Cas2 is a bacterial CRISPR-associated endoribonuclease. The site considered here combines one face of a helix with neighbouring strands and loops, placing hydrophobic side chains among charged and polar ones. All structures and effects on binding described below are inferred by computation rather than observed experimentally.

The target sequence is: MWMTVMFDLPVVEKAEQKAATAFRNTLLDMGFEMAQFSVYMRFCSSQGEVDTYSKRVEAALPEGGKVNILTFTDRQYERIQTFHGRNRQTPQKAPDQYDLF

The starting nanobody is: QVQLVESGGGLVQAGGSLRLSCAASGFTFSKYVMGWYRQAPGKQRELVAAINFEGSTKYGDSVKGRFTISRGNAKNTVYLQMNSLSVEDTAVYYCARSNALFVDEFTESTVNYWGQGTQVTVSS

Predicted structure:
Amino acid sequence: MWMTVMFDLPVVEKAEQKAATAFRNTLLDMGFEMAQFSVYMRFCSSQGEVDTYSKRVEAALPEGGKVNILTFTDRQYERIQTFHGRNRQTPQKAPDQYDLF
Amino acid sequence: QVQLVESGGGLVQAGGSLRLSCAASGFTFSKYVMGWYRQAPGKQRELVAAINFEGSTKYGDSVKGRFTISRGNAKNTVYLQMNSLSVEDTAVYYCARSNALFVDEFTESTVNYWGQGTQVTVSS
């Protein structure tokens, strides 16, 4: 199972930029990995792990903005289409729990 | 292990050019803000340049218009092209990685990994 955290945070003021960076740091510390700017993904071995990290993400929310938490199956993750410009990239394979790094 | 290895330093005449490279390993290079700091003898470490994942850049005031930062994500390498060098550019140049989202936040306090440094010496 995969968690995705997507955010659209206010970043006009310096304090808002620092808060957005602090949120990224918190996601990285939880084992999320940046997929694209403002889009972070983590593999979860169970629904229980998803529920645990969803609560941790909620507890770390910055003031203001919008944050979505999405959950995907491994099959849905492996079907993600990725493009660099007009060039299609090879789809990523979901890791098993022993290949998470 | 996160590793940052600088190369391309050396001795150059004033008015000359050098290109520094920083080879990165142990992390997903394309997902981090990268940059360069320098420290001259007896001076504080100062920002040279920073670049984010989307190619946004920031430069220190003393190097604007002369230095260009770039990144080759396929080669896990950040570059610093240094033109119109002067004696005041003599320093140890350090590659650095930060967890910051924005180049304006590339500061010593947000840098979490430093390279070993490469010496640049500009003779008059």

Numbering is sequential along each chain and follows no antibody scheme. Each candidate mutates the baseline, the best nanobody so far.

The first candidate, Lys31Tyr/Leu101Ala/Phe102Tyr, weakens the modelled interaction. In the baseline, CDR1 Lys31 forms a salt bridge with target Glu33, while CDR3 Leu101 and Phe102 both lie against target Phe37. Losing the charge or the leucine's bulk could be responsible, but the candidate cannot be placed reliably on Cas2.

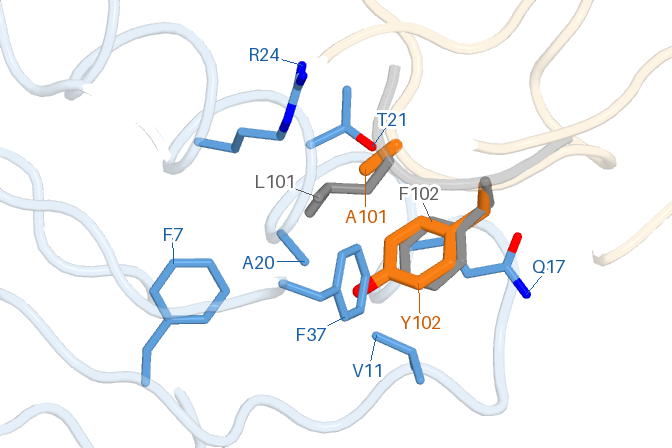
Leu101Ala and Phe102Tyr near target Thr21 and Phe37, with old side chains gray, new ones orange and target residues blue. Dashes in these pictures mark polar contacts in a single prediction; the text follows the consensus of the predictions, so the two can differ.

With Lys31Leu alone, the modelled interaction becomes much weaker. Besides pairing with target Glu33, the lysine rests on target Met34 and hydrogen-bonds to its backbone. No dependable pose emerges, but leucine's lack of a charged, hydrogen-bonding tip is a likely cause.

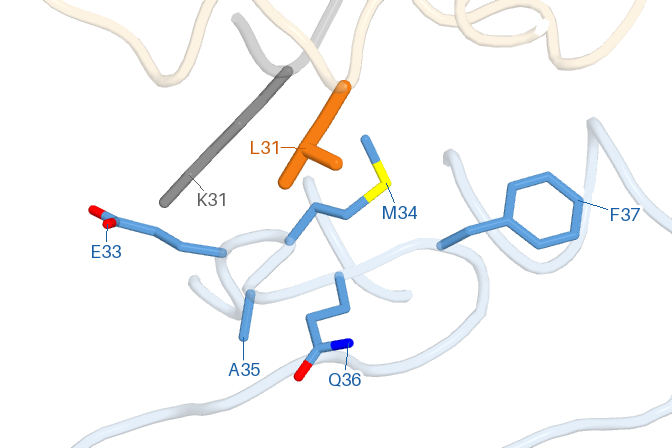
Lys31Leu beside target Glu33 and Met34.

Tyr32Phe/Asn99Asp/Phe102Tyr greatly weakens the modelled interaction and leaves its geometry uncertain. Tyr32 in CDR1 only grazes Cas2, whereas Asn99 in CDR3 hydrogen-bonds to target Asn25 and touches target Leu28. A charge there, or a hydroxyl at position 102 near target Val11, might be costly to bury.

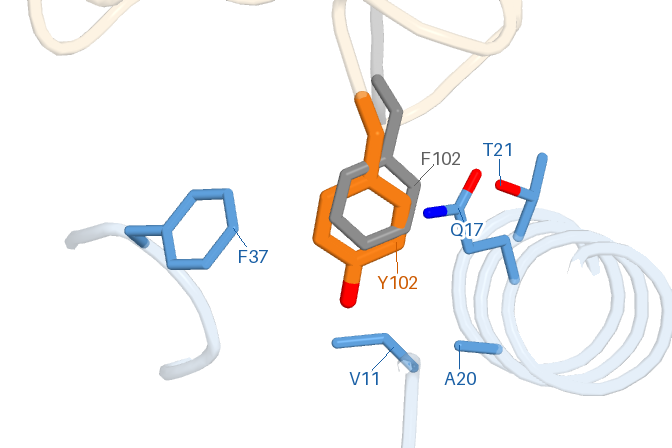
Phe102Tyr among target Val11, Gln17 and Phe37.

Ala100Asp/Phe102Trp gives a far weaker modelled interaction. The CDR3 alanine brushes target Thr21 and Arg24, and the phenylalanine meets target Val11, Gln17 and Phe37. Enlarging both may crowd the loop against the helix, although no trustworthy structure shows this.

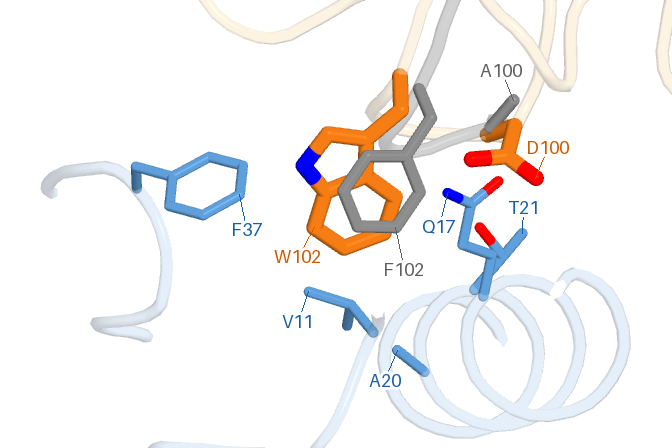
Ala100Asp/Phe102Trp overlaid on the baseline pose, near target Gln17, Thr21 and Phe37.

For Lys58Asn/Leu101Ala/Phe106Met, the modelled interaction is much weaker, with no settled pose. Of the three original residues, only Leu101 steadily engages Cas2, at target Phe7, Ala20, Thr21, Arg24 and Phe37. Alanine probably leaves that hollow underfilled, though the other mutations may contribute.

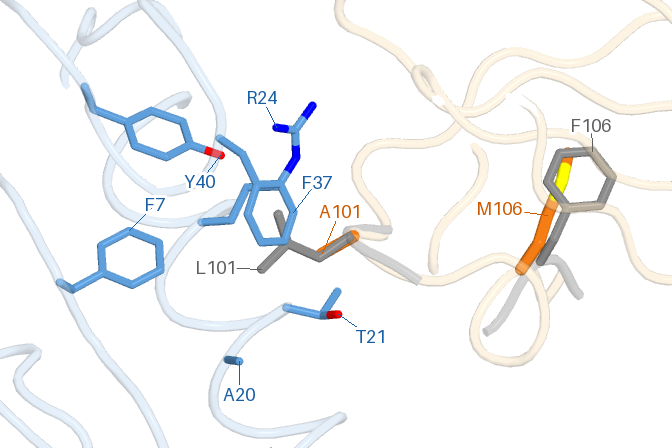
Leu101Ala and Phe106Met with target Phe7, Arg24 and Phe37.

Glu54Lys/Phe102Trp makes the modelled interaction weaker. Glu54 in CDR2 and Phe102 both touch target Phe37, so a charge reversal and a larger ring arrive around the same aromatic group. Their new contacts are unresolved, and the old ones do not explain the loss.

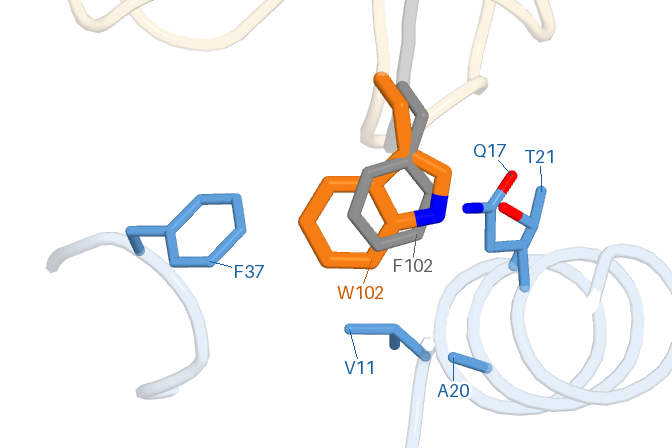
Phe102Trp near target Val11, Gln17 and Phe37.

Val33Leu/Glu54Lys makes the modelled interaction stronger and becomes the baseline. Position 33 in CDR1 has no lasting target contact before or after, and Lys54 leans on target Phe37 as the glutamate did. Elsewhere, Asn99 loses its hydrogen bond to target Asn25, and Leu101 its packing with target Phe7 and Phe37. The contacts therefore do not account for the gain.

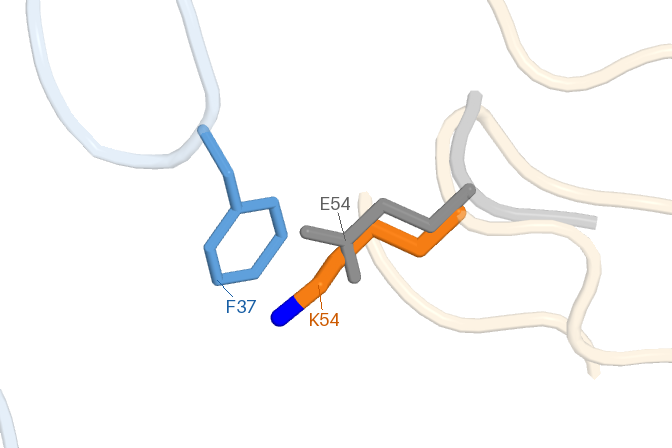
Glu54Lys beside target Phe37.

With Phe53Glu/Lys54Met/Glu105Trp, the modelled interaction weakens sharply, and no reliable pose remains. Phe53 in CDR2 covers target Arg24, Met34 and Phe37, while Glu105 in CDR3 hydrogen-bonds to target Thr21. The candidate plausibly mismatches both surfaces, offering a carboxylate to a largely nonpolar patch and a bulky ring to a polar one.

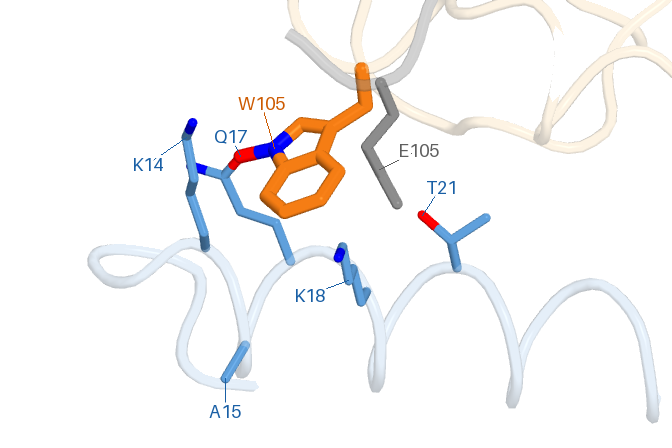
Glu105Trp near target Gln17, Lys18 and Thr21.

Lys31Ala/Glu105Trp yields a much weaker modelled interaction. It removes the side chains that bond to target Glu33 and Thr21. Losing polar anchors on both strand and helix could explain why the nanobody's placement becomes uncertain.

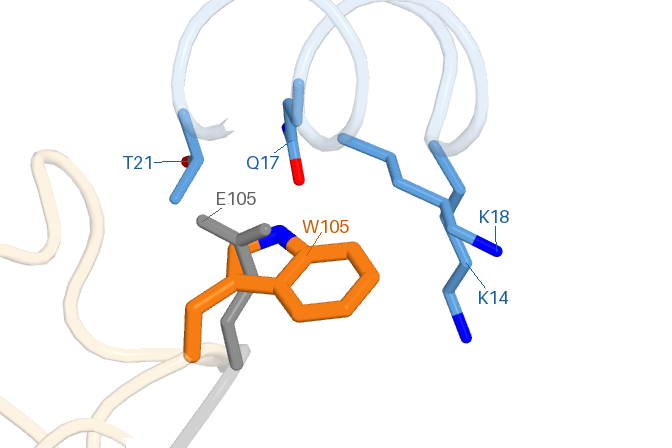
Glu105Trp with target Lys14, Gln17, Lys18 and Thr21.

Under Tyr32His/Ala100Gly/Asp104Asn, the modelled interaction gets far weaker. Tyr32 and Ala100 make only glancing contacts and Asp104 in CDR3 makes no steady one, so direct contacts explain little. Glycine may loosen the loop, but without a dependable pose this is conjecture.

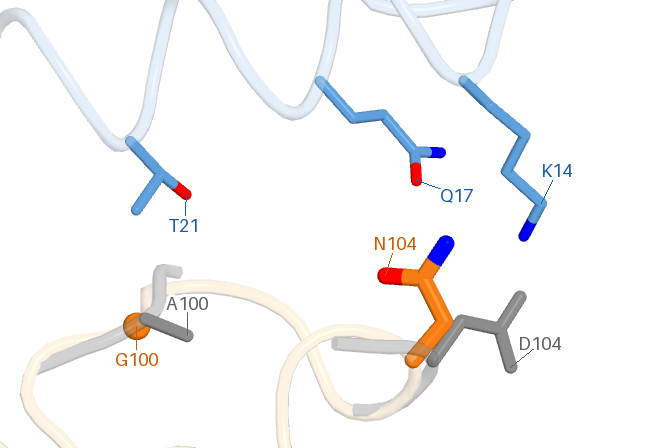
Ala100Gly and Asp104Asn overlaid on the baseline pose, near target Lys14, Gln17 and Thr21.

Phe53Met strengthens the modelled interaction and is carried forward. Methionine keeps the contacts with target Met34 and Phe37 while giving up target Arg24, and the nanobody's Leu101 regains its contact with target Phe37. A flexible hydrophobic chain may fit this shared surface more easily than a rigid ring.

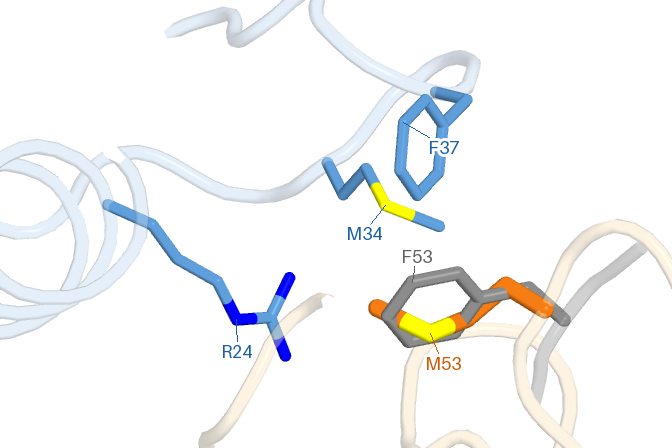
Phe53Met among target Arg24, Met34 and Phe37.

Tyr32Asp/Phe102Val/Asp104Asn leaves the modelled interaction much weaker and the pose ill-defined. In the baseline, Phe102 now spans target Val11, Gln17, Ala20 and Phe37, while the other two residues scarcely reach Cas2. Valine is probably too short to cover that surface, although its effect is not isolated.

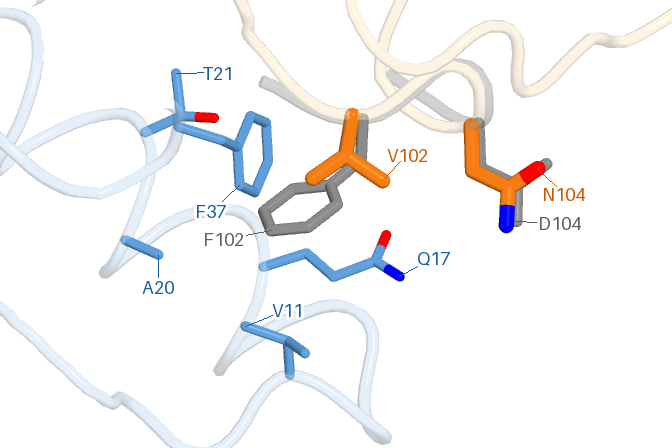
Phe102Val and Asp104Asn overlaid on the baseline pose, near target Val11, Gln17 and Phe37.

With Phe102Trp alone, the modelled interaction gets weaker. Tryptophan adds a hydrogen bond to the backbone of target Gln17 but loses contact with target Ala20, and the nanobody's Glu105 no longer rests on target Gln17. The new bond apparently does not repay the lost packing.

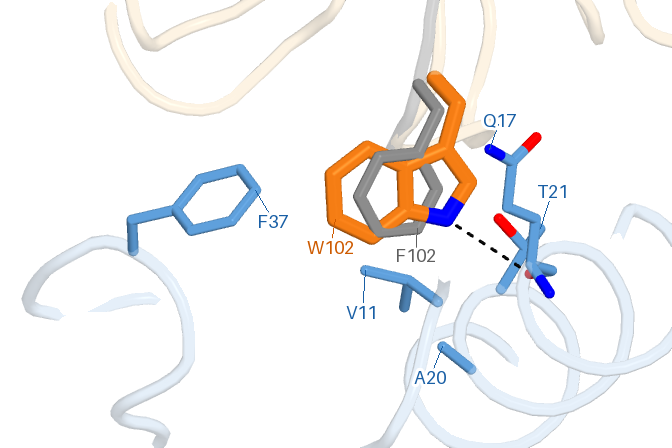
Phe102Trp beside target Gln17, Ala20 and Phe37.

Leu101Arg makes the modelled interaction far weaker. The leucine sits among target Ala20, Thr21, Arg24 and Phe37, whereas the arginine cannot be located with confidence. Its long, positively charged side chain probably suits neither the largely nonpolar hollow nor the like charge of target Arg24.

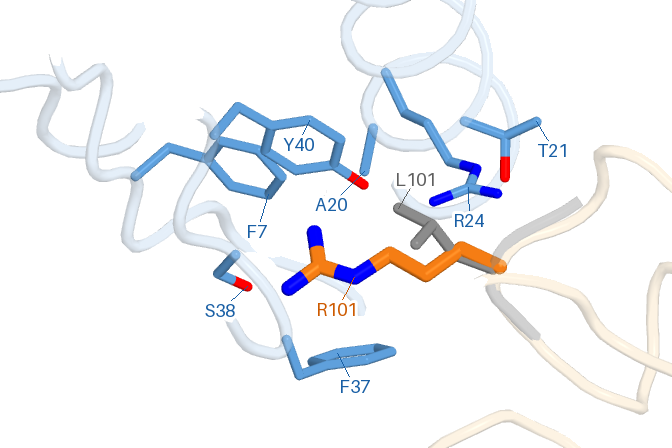
Leu101Arg overlaid on the baseline pose, near target Ala20, Arg24 and Phe37.

With Phe29Val/Lys58Ala/Phe102Trp, the modelled interaction gets stronger, and all three mutations enter the baseline. Trp102 again trades contact with target Ala20 for a bond to the backbone of target Gln17, and neither position 29 in CDR1 nor 58 in CDR2 steadily touches Cas2 before or after. However, Met53 now reaches target Arg24, Asn99 meets target Leu28, and Asp104 forms a salt bridge with target Lys14. Since tryptophan alone is unfavourable, one or both accompanying mutations presumably help indirectly, perhaps by shifting the loops.

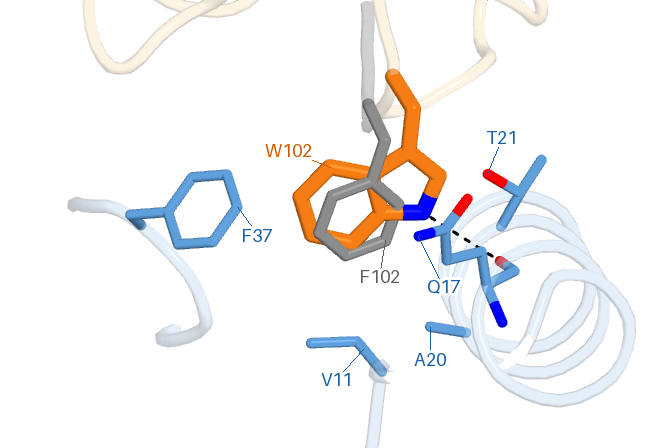
Phe102Trp with target Val11, Gln17 and Phe37.

Lys31Leu/Asp104Gln weakens the modelled interaction. Leu31 retains its backbone hydrogen bond to target Arg24 and still lies on target Met34, but the salt bridge to target Glu33 and the bond to the Met34 backbone disappear. Gln104 merely brushes target Gln17 instead of pairing with target Lys14. Removing both charge pairs is the likely cost.

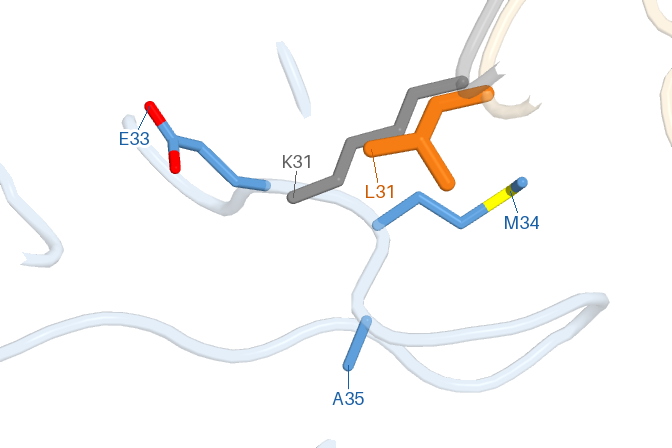
Lys31Leu near target Glu33, Met34 and Ala35.

For Leu101Phe, the modelled interaction is much weaker. The ring gains contact with target Phe7 and keeps target Ala20, Arg24 and Phe37, but packing against target Thr21 is lost, although the backbone hydrogen bond to it survives. This modest exchange hardly explains so large a loss; the hollow may accommodate a branched aliphatic chain better than a broad ring.

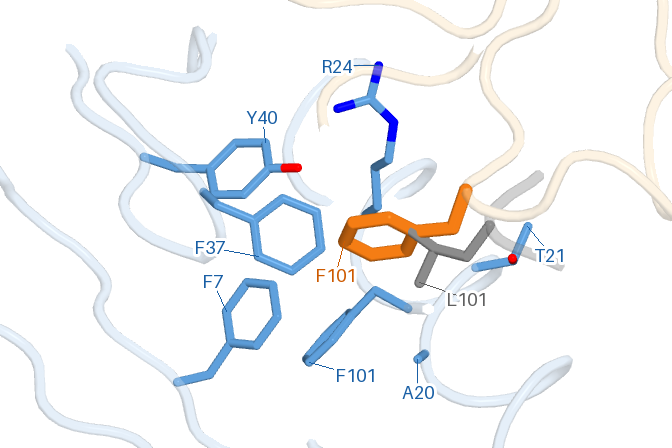
Leu101Phe among target Phe7, Thr21, Arg24 and Phe37.

Met53Glu sharply weakens the modelled interaction. Methionine lies across target Arg24, Met34 and Phe37, while glutamate yields no dependable pose. Stripping water from a carboxylate beside two hydrophobic residues probably costs more than the nearby arginine can return.

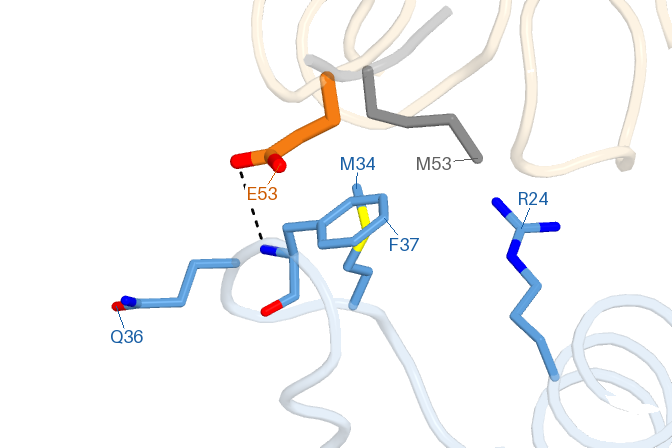
Met53Glu beside target Arg24, Met34 and Phe37.

Under Met53Tyr/Asp104Glu, the modelled interaction becomes far weaker. Tyr53 keeps only target Phe37 of methionine's partners, and Glu104 fails to pair with target Lys14 despite retaining the charge. Lys31 also loses its salt bridge to target Glu33, and both Leu101 and Trp102 part from target Phe37. The bulkier, more polar tyrosine may displace the neighbouring loops, though the two mutations' effects cannot be separated.

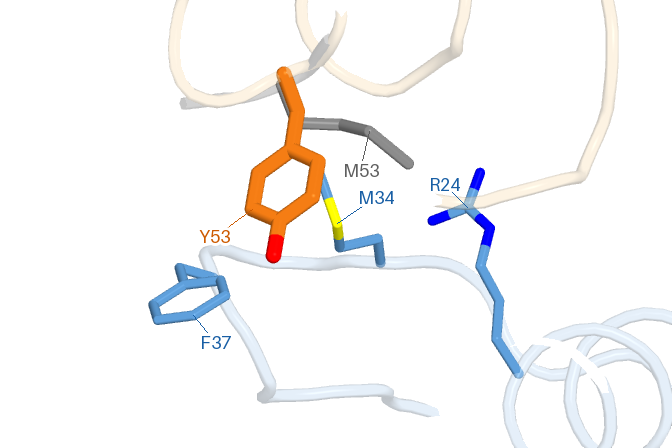
Met53Tyr with target Arg24, Met34 and Phe37.

The best design overall carries Phe29Val/Val33Leu/Phe53Met/Glu54Lys/Lys58Ala/Phe102Trp. Its modelled interaction is far stronger than that of the starting nanobody, and its interface is predicted with confidence.

Its sequence is: QVQLVESGGGLVQAGGSLRLSCAASGFTVSKYLMGWYRQAPGKQRELVAAINMKGSTAYGDSVKGRFTISRGNAKNTVYLQMNSLSVEDTAVYYCARSNALWVDEFTESTVNYWGQGTQVTVSS

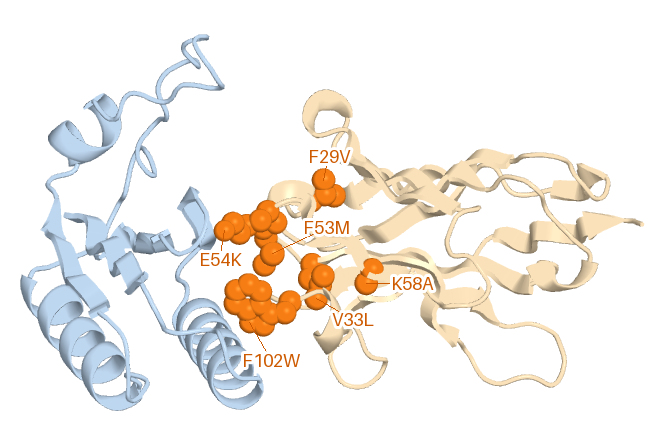
The final complex, with Cas2 pale blue, the nanobody pale orange and the side chains that differ from the start as orange spheres.

The predictions favour a hydrophobic centre around target Phe37, flanked by polar anchors. At the centre, nanobody position 53 does best with flexible methionine and poorly with glutamate, while position 101 prefers leucine to either arginine or phenylalanine. Position 102 suits an aromatic ring, with tryptophan succeeding only alongside Phe29Val/Lys58Ala. Lys54 also borders target Phe37, although its contribution is not separated from that of Leu33.

Around this centre, the models favour Lys31 paired with target Glu33 and Asp104 paired with target Lys14, together with Glu105 bonded to target Thr21 and Asn99 against target Arg24 and Leu28. The evidence is clearest for Lys31, as the other three change only in combination. The predictions argue against replacing these anchors with hydrophobic side chains, or placing charge at positions 53 and 101. They also suggest that residues with no steady target contact can decide whether an interface mutation is tolerated.